# Minibinder edits against a Lachnospiraceae AMP-dependent synthetase/ligase domain

The target is an AMP-dependent synthetase/ligase domain-containing protein from Lachnospiraceae.

Target sequence: MVRKKIGVVMETIQEKIEKSFKENSPRIAIKKGEKNTTYSELYNEVKILSFNISNVWPEQRKYLLVWCDEIENTIKALLACLLSNNIAIPISKDYTEERIQHLQETYTIDGILVDRDKKMVLKILDF

Starting binder sequence: SLRDLFSKDPIVALIALDQILAKKFPIEKRAEIQEKLQDAAERNASSFEAFFNKVADFLEEEE

A model of the two together, with the target as the first chain:
């Protein structure tokens, strides 16, 4: 008897992303000039960011702006929002602080993920 | 590119969506689309992939 393949196995997005990182672990995920980031390095940073986001907003489903100069940080932020069950709203790096303040006053926005300091280190700001 | 929305790598598909939304939609619509994406992602990986197919179809009609 041929065992029926379970075609409705409900793989979570977290499981699918983890498989992708595991299968590609030593490979280069992001190339930027001479700097390379492996899948392993990217996943480690995404997990840390996801955990930190969840600590700030344990209730989940928060609306979080993503305002980054560095593409690596945009990728980390998008993945971390996805894995922490929050709503990423990416905006152009060309937005001004004044325009962002206007968004906060007009819409329900709970926070922002931003890398706009000298070190371009991705930070979480609670509104 | 629209082709990247069909990638089997969810990382590639998610990045492609980000780039398209930033160019094509006002903030309110981006938030709505991202909310629905998160709804699909919370269900399962297959619903997540199906959502990207719907978005790709919508973008082809609007262009």
């Amino acid at each position: 008897m041929v065992r029926k393949k379970i075609g409705v196995v409900m793989e979570t997005i977290q499981e699918k992303i983890e498989k992708s990182f595991k299968e590609n672990s030593p490979r280069i995920a992001i190339k930027k000039g001479e700097k390379n980031t492996t899948y392993s390095e990217l996943y480690n940073e995404v997990k840390i960011l996801s955990f930190n986001i969840s600590n700030v907003w344990p209730e989940q489903r928060k609306y979080l702006l993503v305002w980054c100069d560095e593409i690596e940080n945009t990728i980390k932020a998008l993945l971390a929002c996805l894995l922490s069950n929050n709503i990423a709203i990416p905006i152009s790096k060309d937005y001004t602080e004044e325009r962002i303040q206007h968004l906060q006053e007009t819409y329900t926005i709970d926070g922002i993920l931003v890398d706009r300091d000298k070190k371009m280190v991705l930070k979480i700001l609670d509104f | 590119s629209l082709r990247d929305l069909f990638s089997k790598d969810p990382i590639v598909a998610l990045i492609a969506l980000d780039q398209i939304l930033a160019k094509k939609f006002p903030i309110e619509k981006r938030a709505e689309i991202q909310e629905k994406l998160q709804d699909a992602a919370e269900r399962n990986a297959s619903s997540f992939e199906a959502f990207f197919n719907k978005v790709a179809d919508f973008l082809e009609e609007e262009e």

Binding was never measured, and every structure and outcome described here is a computed prediction.

## The far end of the binder's third helix

The first mutant carries R43K, and predicted affinity increases over the starting design. Neither arginine nor lysine at this position in the binder's third helix makes a lasting contact with the target, so the interface does not explain the gain. This mutant becomes the baseline, the best design so far, on which further edits are made and against which they are judged.

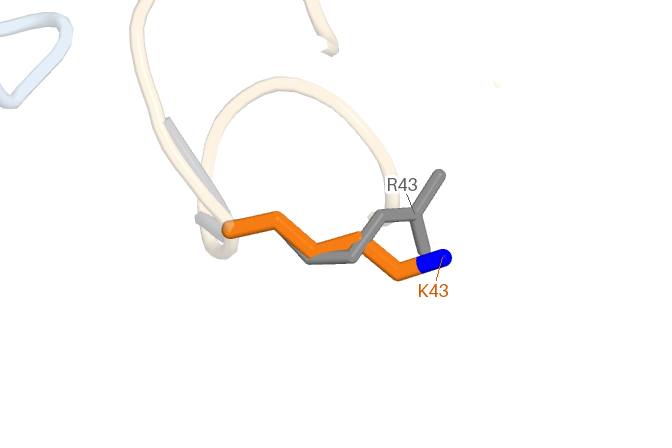
The R43K site, with no target residue near enough to draw; in the close-ups the old side chain is gray, the new one orange and target residues blue. The close-ups each come from a single predicted structure, whose polar contacts are dashed; the discussion ignores those that don't recur across predictions.

The pair Q38A and A45E is computed to be strongly unfavorable. In the baseline, the binder's Gln38 hydrogen bonds to the target's Asn85 and Leu82 backbone, and lies against Asn86 and Ile87. The binder's Ala45, in the fourth helix, forms a backbone-to-backbone hydrogen bond with the target's Glu11 and touches Lys16. The mutant cannot be placed on the target with confidence. Removing the amide or bringing a carboxylate near the target's Glu11 could each be harmful, but the effects cannot be separated. Both edits are discarded.

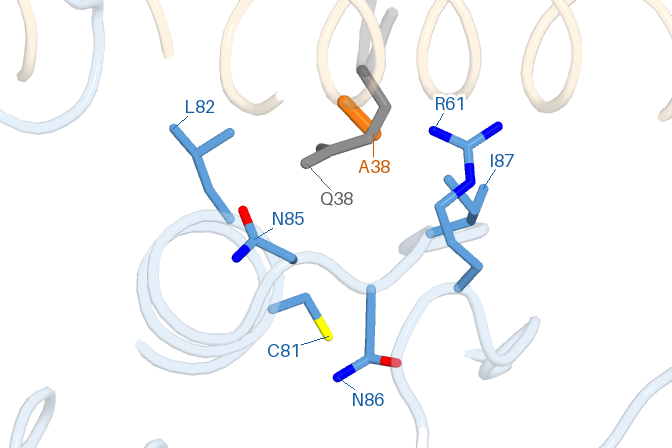
Q38A beside the target's Arg61, Leu82, Asn85, Asn86 and Ile87.

With Q38R alone, the binder is far less likely to bind, by the model. Again no reliable pose emerges to compare with the glutamine's hydrogen bonds. Arginine is longer and positively charged, and may be poorly suited to a site near the target's Arg61. The baseline keeps Gln38.

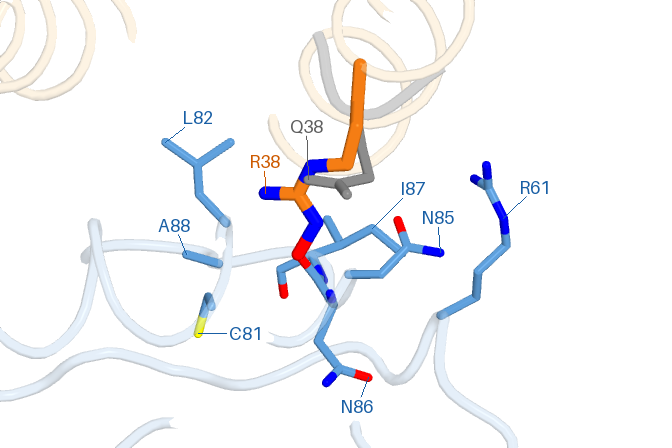
Q38R with the target's Arg61, Leu82 and Asn85 to Ala88.

## The binder's second helix and the loop before it

L14Y, in the binder's second helix, improves the modelled interface. The leucine rests on the target's Leu78 and Leu79, whereas the tyrosine reaches Leu78 and Leu82. The binder's Ile11 gains contact with the target's Ile17 and Ser20, and its Ala45 with Thr12. In exchange, the binder's Gln38 lets go of the target's Leu82, hydrogen bond included, and its Glu42 leaves Asn85. The broad ring plausibly covers this hydrophobic surface better and reseats the helix. Tyr14 enters the baseline.

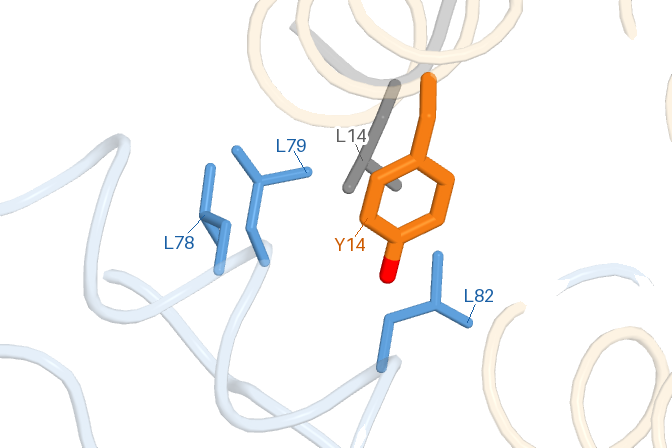
L14Y against the target's Leu78, Leu79 and Leu82.

Predicted affinity decreases when I15T is combined with E28D. The binder's Ile15 spans the target's Ile75, Leu78 and Leu79, but the smaller, polar threonine loses Ile75. The binder's Tyr14 moves from the target's Leu78 toward Ile13 and Ile17, while its Pro10 and Ile11 lose Ile17. In the third helix, Asp28 touches the target's Tyr107 just as the glutamate does. The rearrangement points toward the threonine, although neither edit is tested alone, and neither is kept.

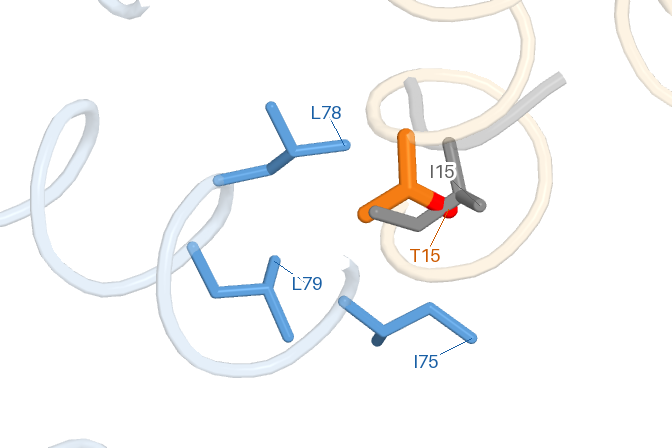
I15T beside the target's Ile75, Leu78 and Leu79.

I15A leaves predicted affinity essentially unchanged. Alanine retains only the contact with the target's Ile75, and the binder's Asp9 loses a hydrogen bond to the target's Ser20. The reach of isoleucine to the target's Leu78 and Leu79 therefore seems dispensable. With no gain, the baseline retains Ile15.

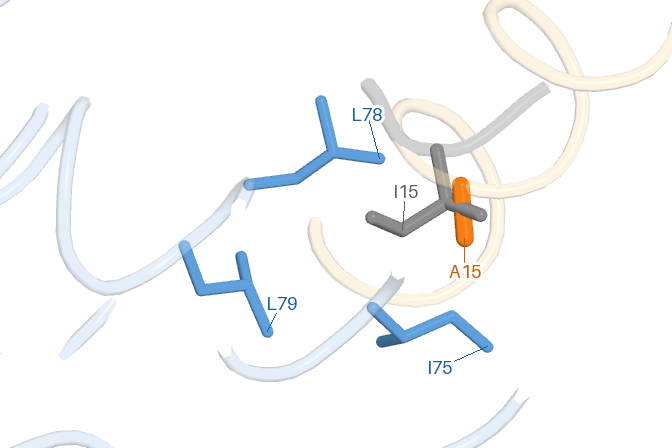
I15A facing the target's Ile75, Leu78 and Leu79.

The calculation heavily disfavors D9K together with N44V, both in binder loops. Asp9 hydrogen bonds to the target's Ser20 and Tyr39, whereas lysine finds no stable partner. Asn44 lies against the target's Met10, which valine only grazes. The whole binder shifts, and its Pro10 loses the target's Ile17. Lysine cannot accept hydrogen bonds from hydroxyl groups as aspartate does, and valine tolerates fewer loop conformations than asparagine, so either could contribute. The pair is dropped.

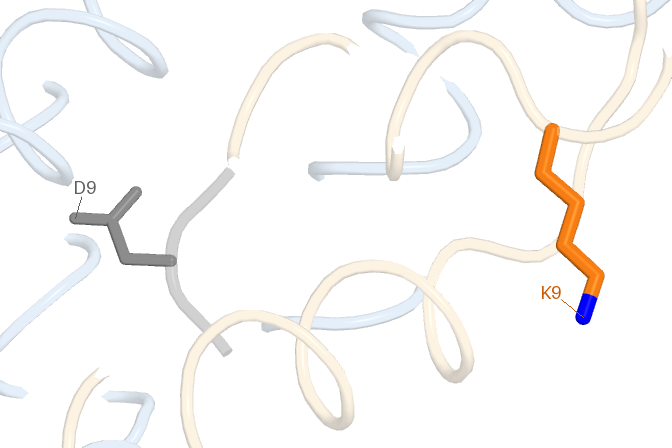
D9K, with the old binder laid onto the new pose and no target residue near enough to draw.

The modelled interface deteriorates with Y14I and E49D. Isoleucine merely brushes the target's Leu79 and Leu82, in place of the tyrosine's packing on Leu78 and Leu82. The contacts that the binder's Ile11 and Ala45 acquired with tyrosine disappear, and its Gln38 returns to the target's Leu82. In the fourth helix, Asp49 forms a salt bridge with the target's Lys16, where the glutamate has no regular partner. The pattern suggests that this bridge cannot compensate for the missing ring, and the baseline stands.

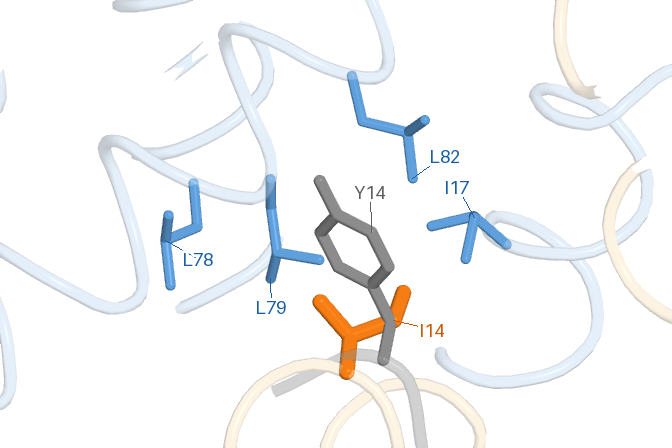
Y14I among the target's Ile17, Leu78, Leu79 and Leu82.

## The fourth and second helices along the target's helical face

For A45I, predicted affinity decreases sharply. Isoleucine preserves the alanine's backbone hydrogen bond to the target's Glu11 and its contacts with Thr12 and Lys16, and adds Ile13. The binder's Ala31 also gains the target's Tyr63. These contacts do not account for the penalty. One possibility is that a bulky, β-branched residue fits poorly where two backbones approach so closely. Ala45 stays.

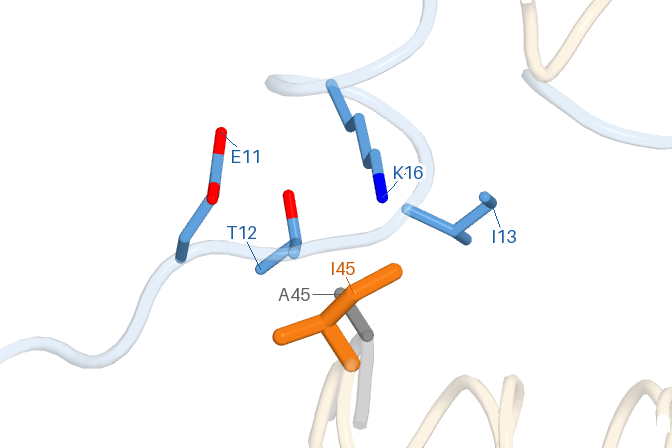
A45I next to the target's Glu11, Thr12, Ile13 and Lys16.

A mutant with D39G and A45V is less likely to bind, by the model. Glycine removes the salt bridge between the binder's Asp39 and the target's Arg61, and may also weaken the third helix. Valine reproduces the alanine's contacts, while the binder's Gln38 regains the target's Leu82 and Asn86. The result is consistent with a cost of β-branching at position 45, but the lost bridge could equally explain it. Neither edit is carried forward.

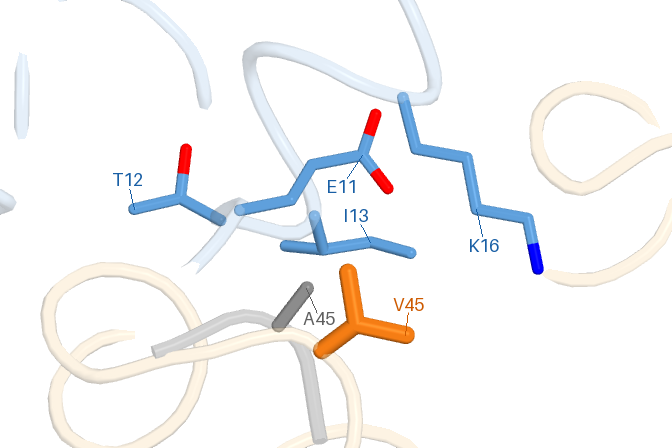
A45V next to the target's Glu11, Thr12, Ile13 and Lys16.

Back in the second helix, I15L is computed to be unfavorable. Leucine keeps the target's Ile75 but loses Leu78 and Leu79, and the binder's Ala41 picks up the target's Ile13. Alanine gives up the same leucines without a penalty, so their loss is not a sufficient explanation. The shape of leucine may fit awkwardly here, and the baseline keeps isoleucine.

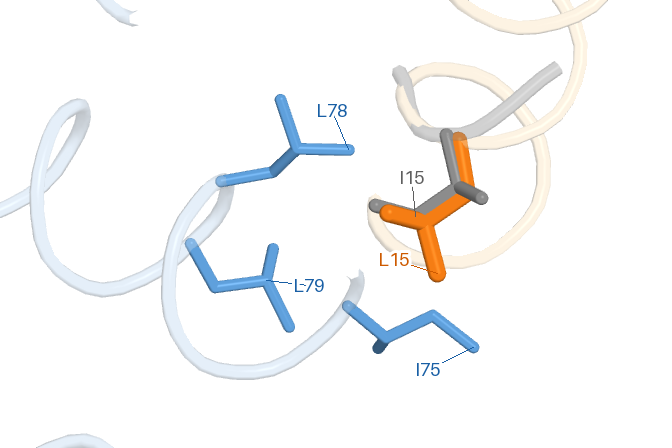
I15L facing the target's Ile75, Leu78 and Leu79.

## The binder against the target's strands and adjoining loops

E28K with A31I, both in the third helix, is favored by the calculation. Lys28 lies on the target's Tyr107 as the glutamate does. Ala31 touches only the target's Ile89, whereas Ile31 also reaches Tyr63 and Tyr107. Fuller packing in this aromatic and aliphatic patch is a plausible cause, although the charge reversal may contribute. Both edits join the baseline.

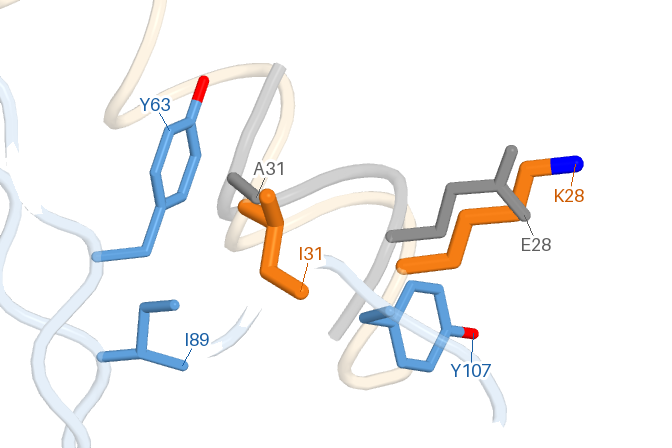
A31I and E28K with the target's Tyr63, Ile89 and Tyr107.

Introducing D9W and Q38Y decreases predicted affinity. Tryptophan gives up the hydrogen bond from the binder's Asp9 to the target's Tyr39, and only skims the target's Asn24 and Arg27. Tyr38 adds the target's Arg61 and Asn86 to the glutamine's contacts and hydrogen bonds to the Asn85 backbone. However, the binder's Glu42 loses its salt bridge with the target's Arg61, its Pro10 loses Ile17 and its Phe48 loses Leu82. The larger side chains appear to disturb more than they add, and both are set aside.

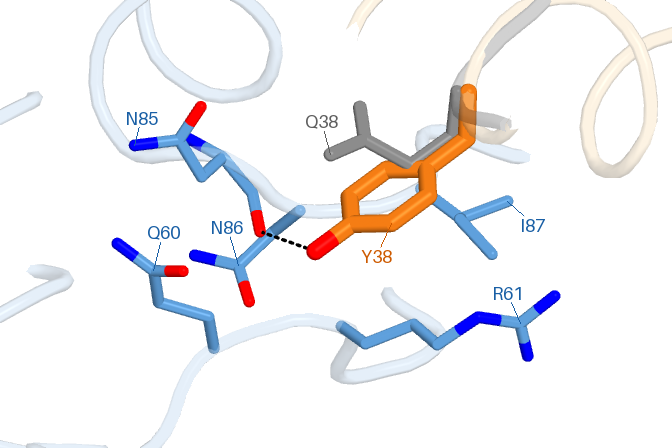
Q38Y among the target's Gln60, Arg61, Asn85, Asn86 and Ile87.

Q38R, now made on the updated baseline, causes the modelled interface to deteriorate severely. Arginine keeps the glutamine's contacts with the target's Asn85 and Ile87, hydrogen bonds to the Leu82 backbone and presses against Arg61. Elsewhere, the binder's Ile15 gains the target's Leu78 and Leu79, and its Glu49 pairs with Lys16, while its Phe6 loses Lys16 and its Phe48 loses Leu82. Crowding beside the target's Arg61, compounded by like charges, could explain both arginine mutants. Gln38 remains.

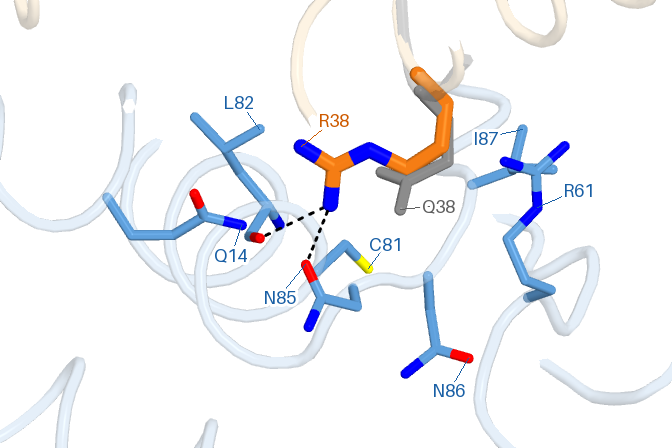
Q38R with the target's Gln14, Arg61, Leu82, Asn85, Asn86 and Ile87.

With D18S and R30Q, the binder is more likely to bind, by the model. Ser18, in the second helix, touches the target's Leu78 as the aspartate does. In the third helix, Arg30 hydrogen bonds to the target's Pro90 backbone, whereas glutamine makes only glancing contact with Ile89 and Pro90. The binder's Ala22 now meets the target's Pro90, and its Ile15 gains Leu79. Smaller, neutral residues may be easier to bury against this nonpolar surface, though neither edit can be credited alone. The pair is adopted into the baseline.

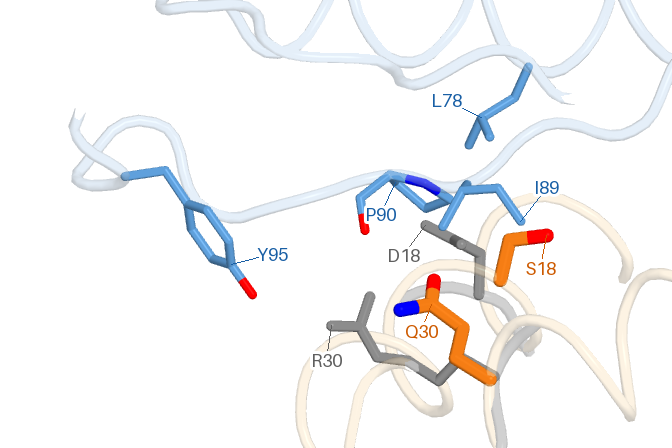
D18S and R30Q near the target's Leu78, Ile89, Pro90 and Tyr95.

I27L, in the third helix, is computed to be roughly neutral. Both isomers sit against the target's Ile89, Leu103 and Tyr107, suggesting that this patch accepts either branching pattern. The baseline keeps Ile27.

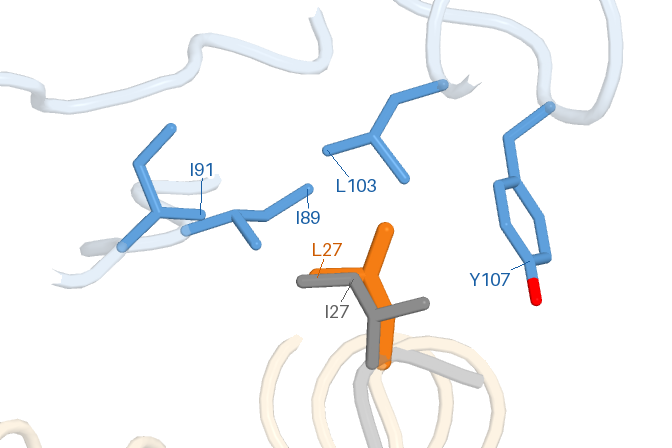
I27L among the target's Ile89, Ile91, Leu103 and Tyr107.

## The interface as a whole

The best design carries L14Y, D18S, E28K, R30Q, A31I and R43K. It is far more likely to bind than the starting design, by the model, and its interface is predicted with confidence.

Final binder sequence: SLRDLFSKDPIVAYIALSQILAKKFPIKKQIEIQEKLQDAAEKNASSFEAFFNKVADFLEEEE

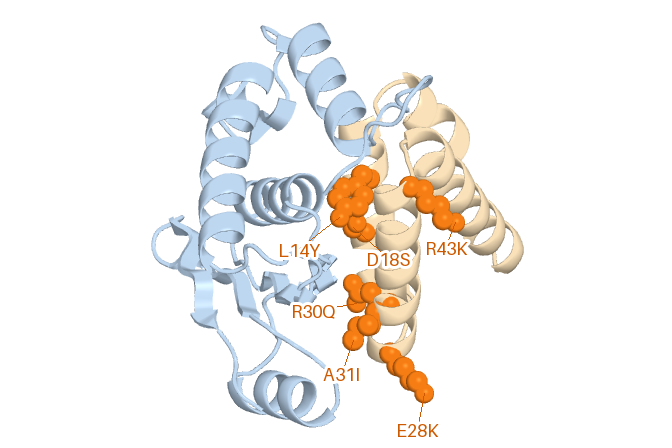
The final complex, with the target in pale blue, the binder in pale orange and the side chains that differ from the start as orange spheres.

The predictions favor hydrophobic coverage of two target surfaces. The helical face containing Ile17, Phe21, Leu78, Leu79 and Leu82 receives the binder's Pro10, Ile11, Phe48 and Tyr14, with tyrosine preferred to leucine at position 14. Binder position 15 accepts isoleucine or alanine more readily than leucine. The patch formed by the target's Tyr63, Ile89, Leu103 and Tyr107 suits isoleucine or leucine at binder position 27, and Ile31 paired with Lys28. Nearby, the neutral pair Ser18 and Gln30 is preferred to aspartate and arginine.

Around these surfaces, the favored designs keep the binder's Asp9 by the target's Tyr39, its Gln38 by Asn85, its acidic Asp39 and Glu42 by Arg61, and a small Ala45 against the Glu11 backbone. The clearest things to avoid, according to the calculations, are arginine at binder position 38 and isoleucine at position 45, both of which add contacts while greatly lowering predicted affinity.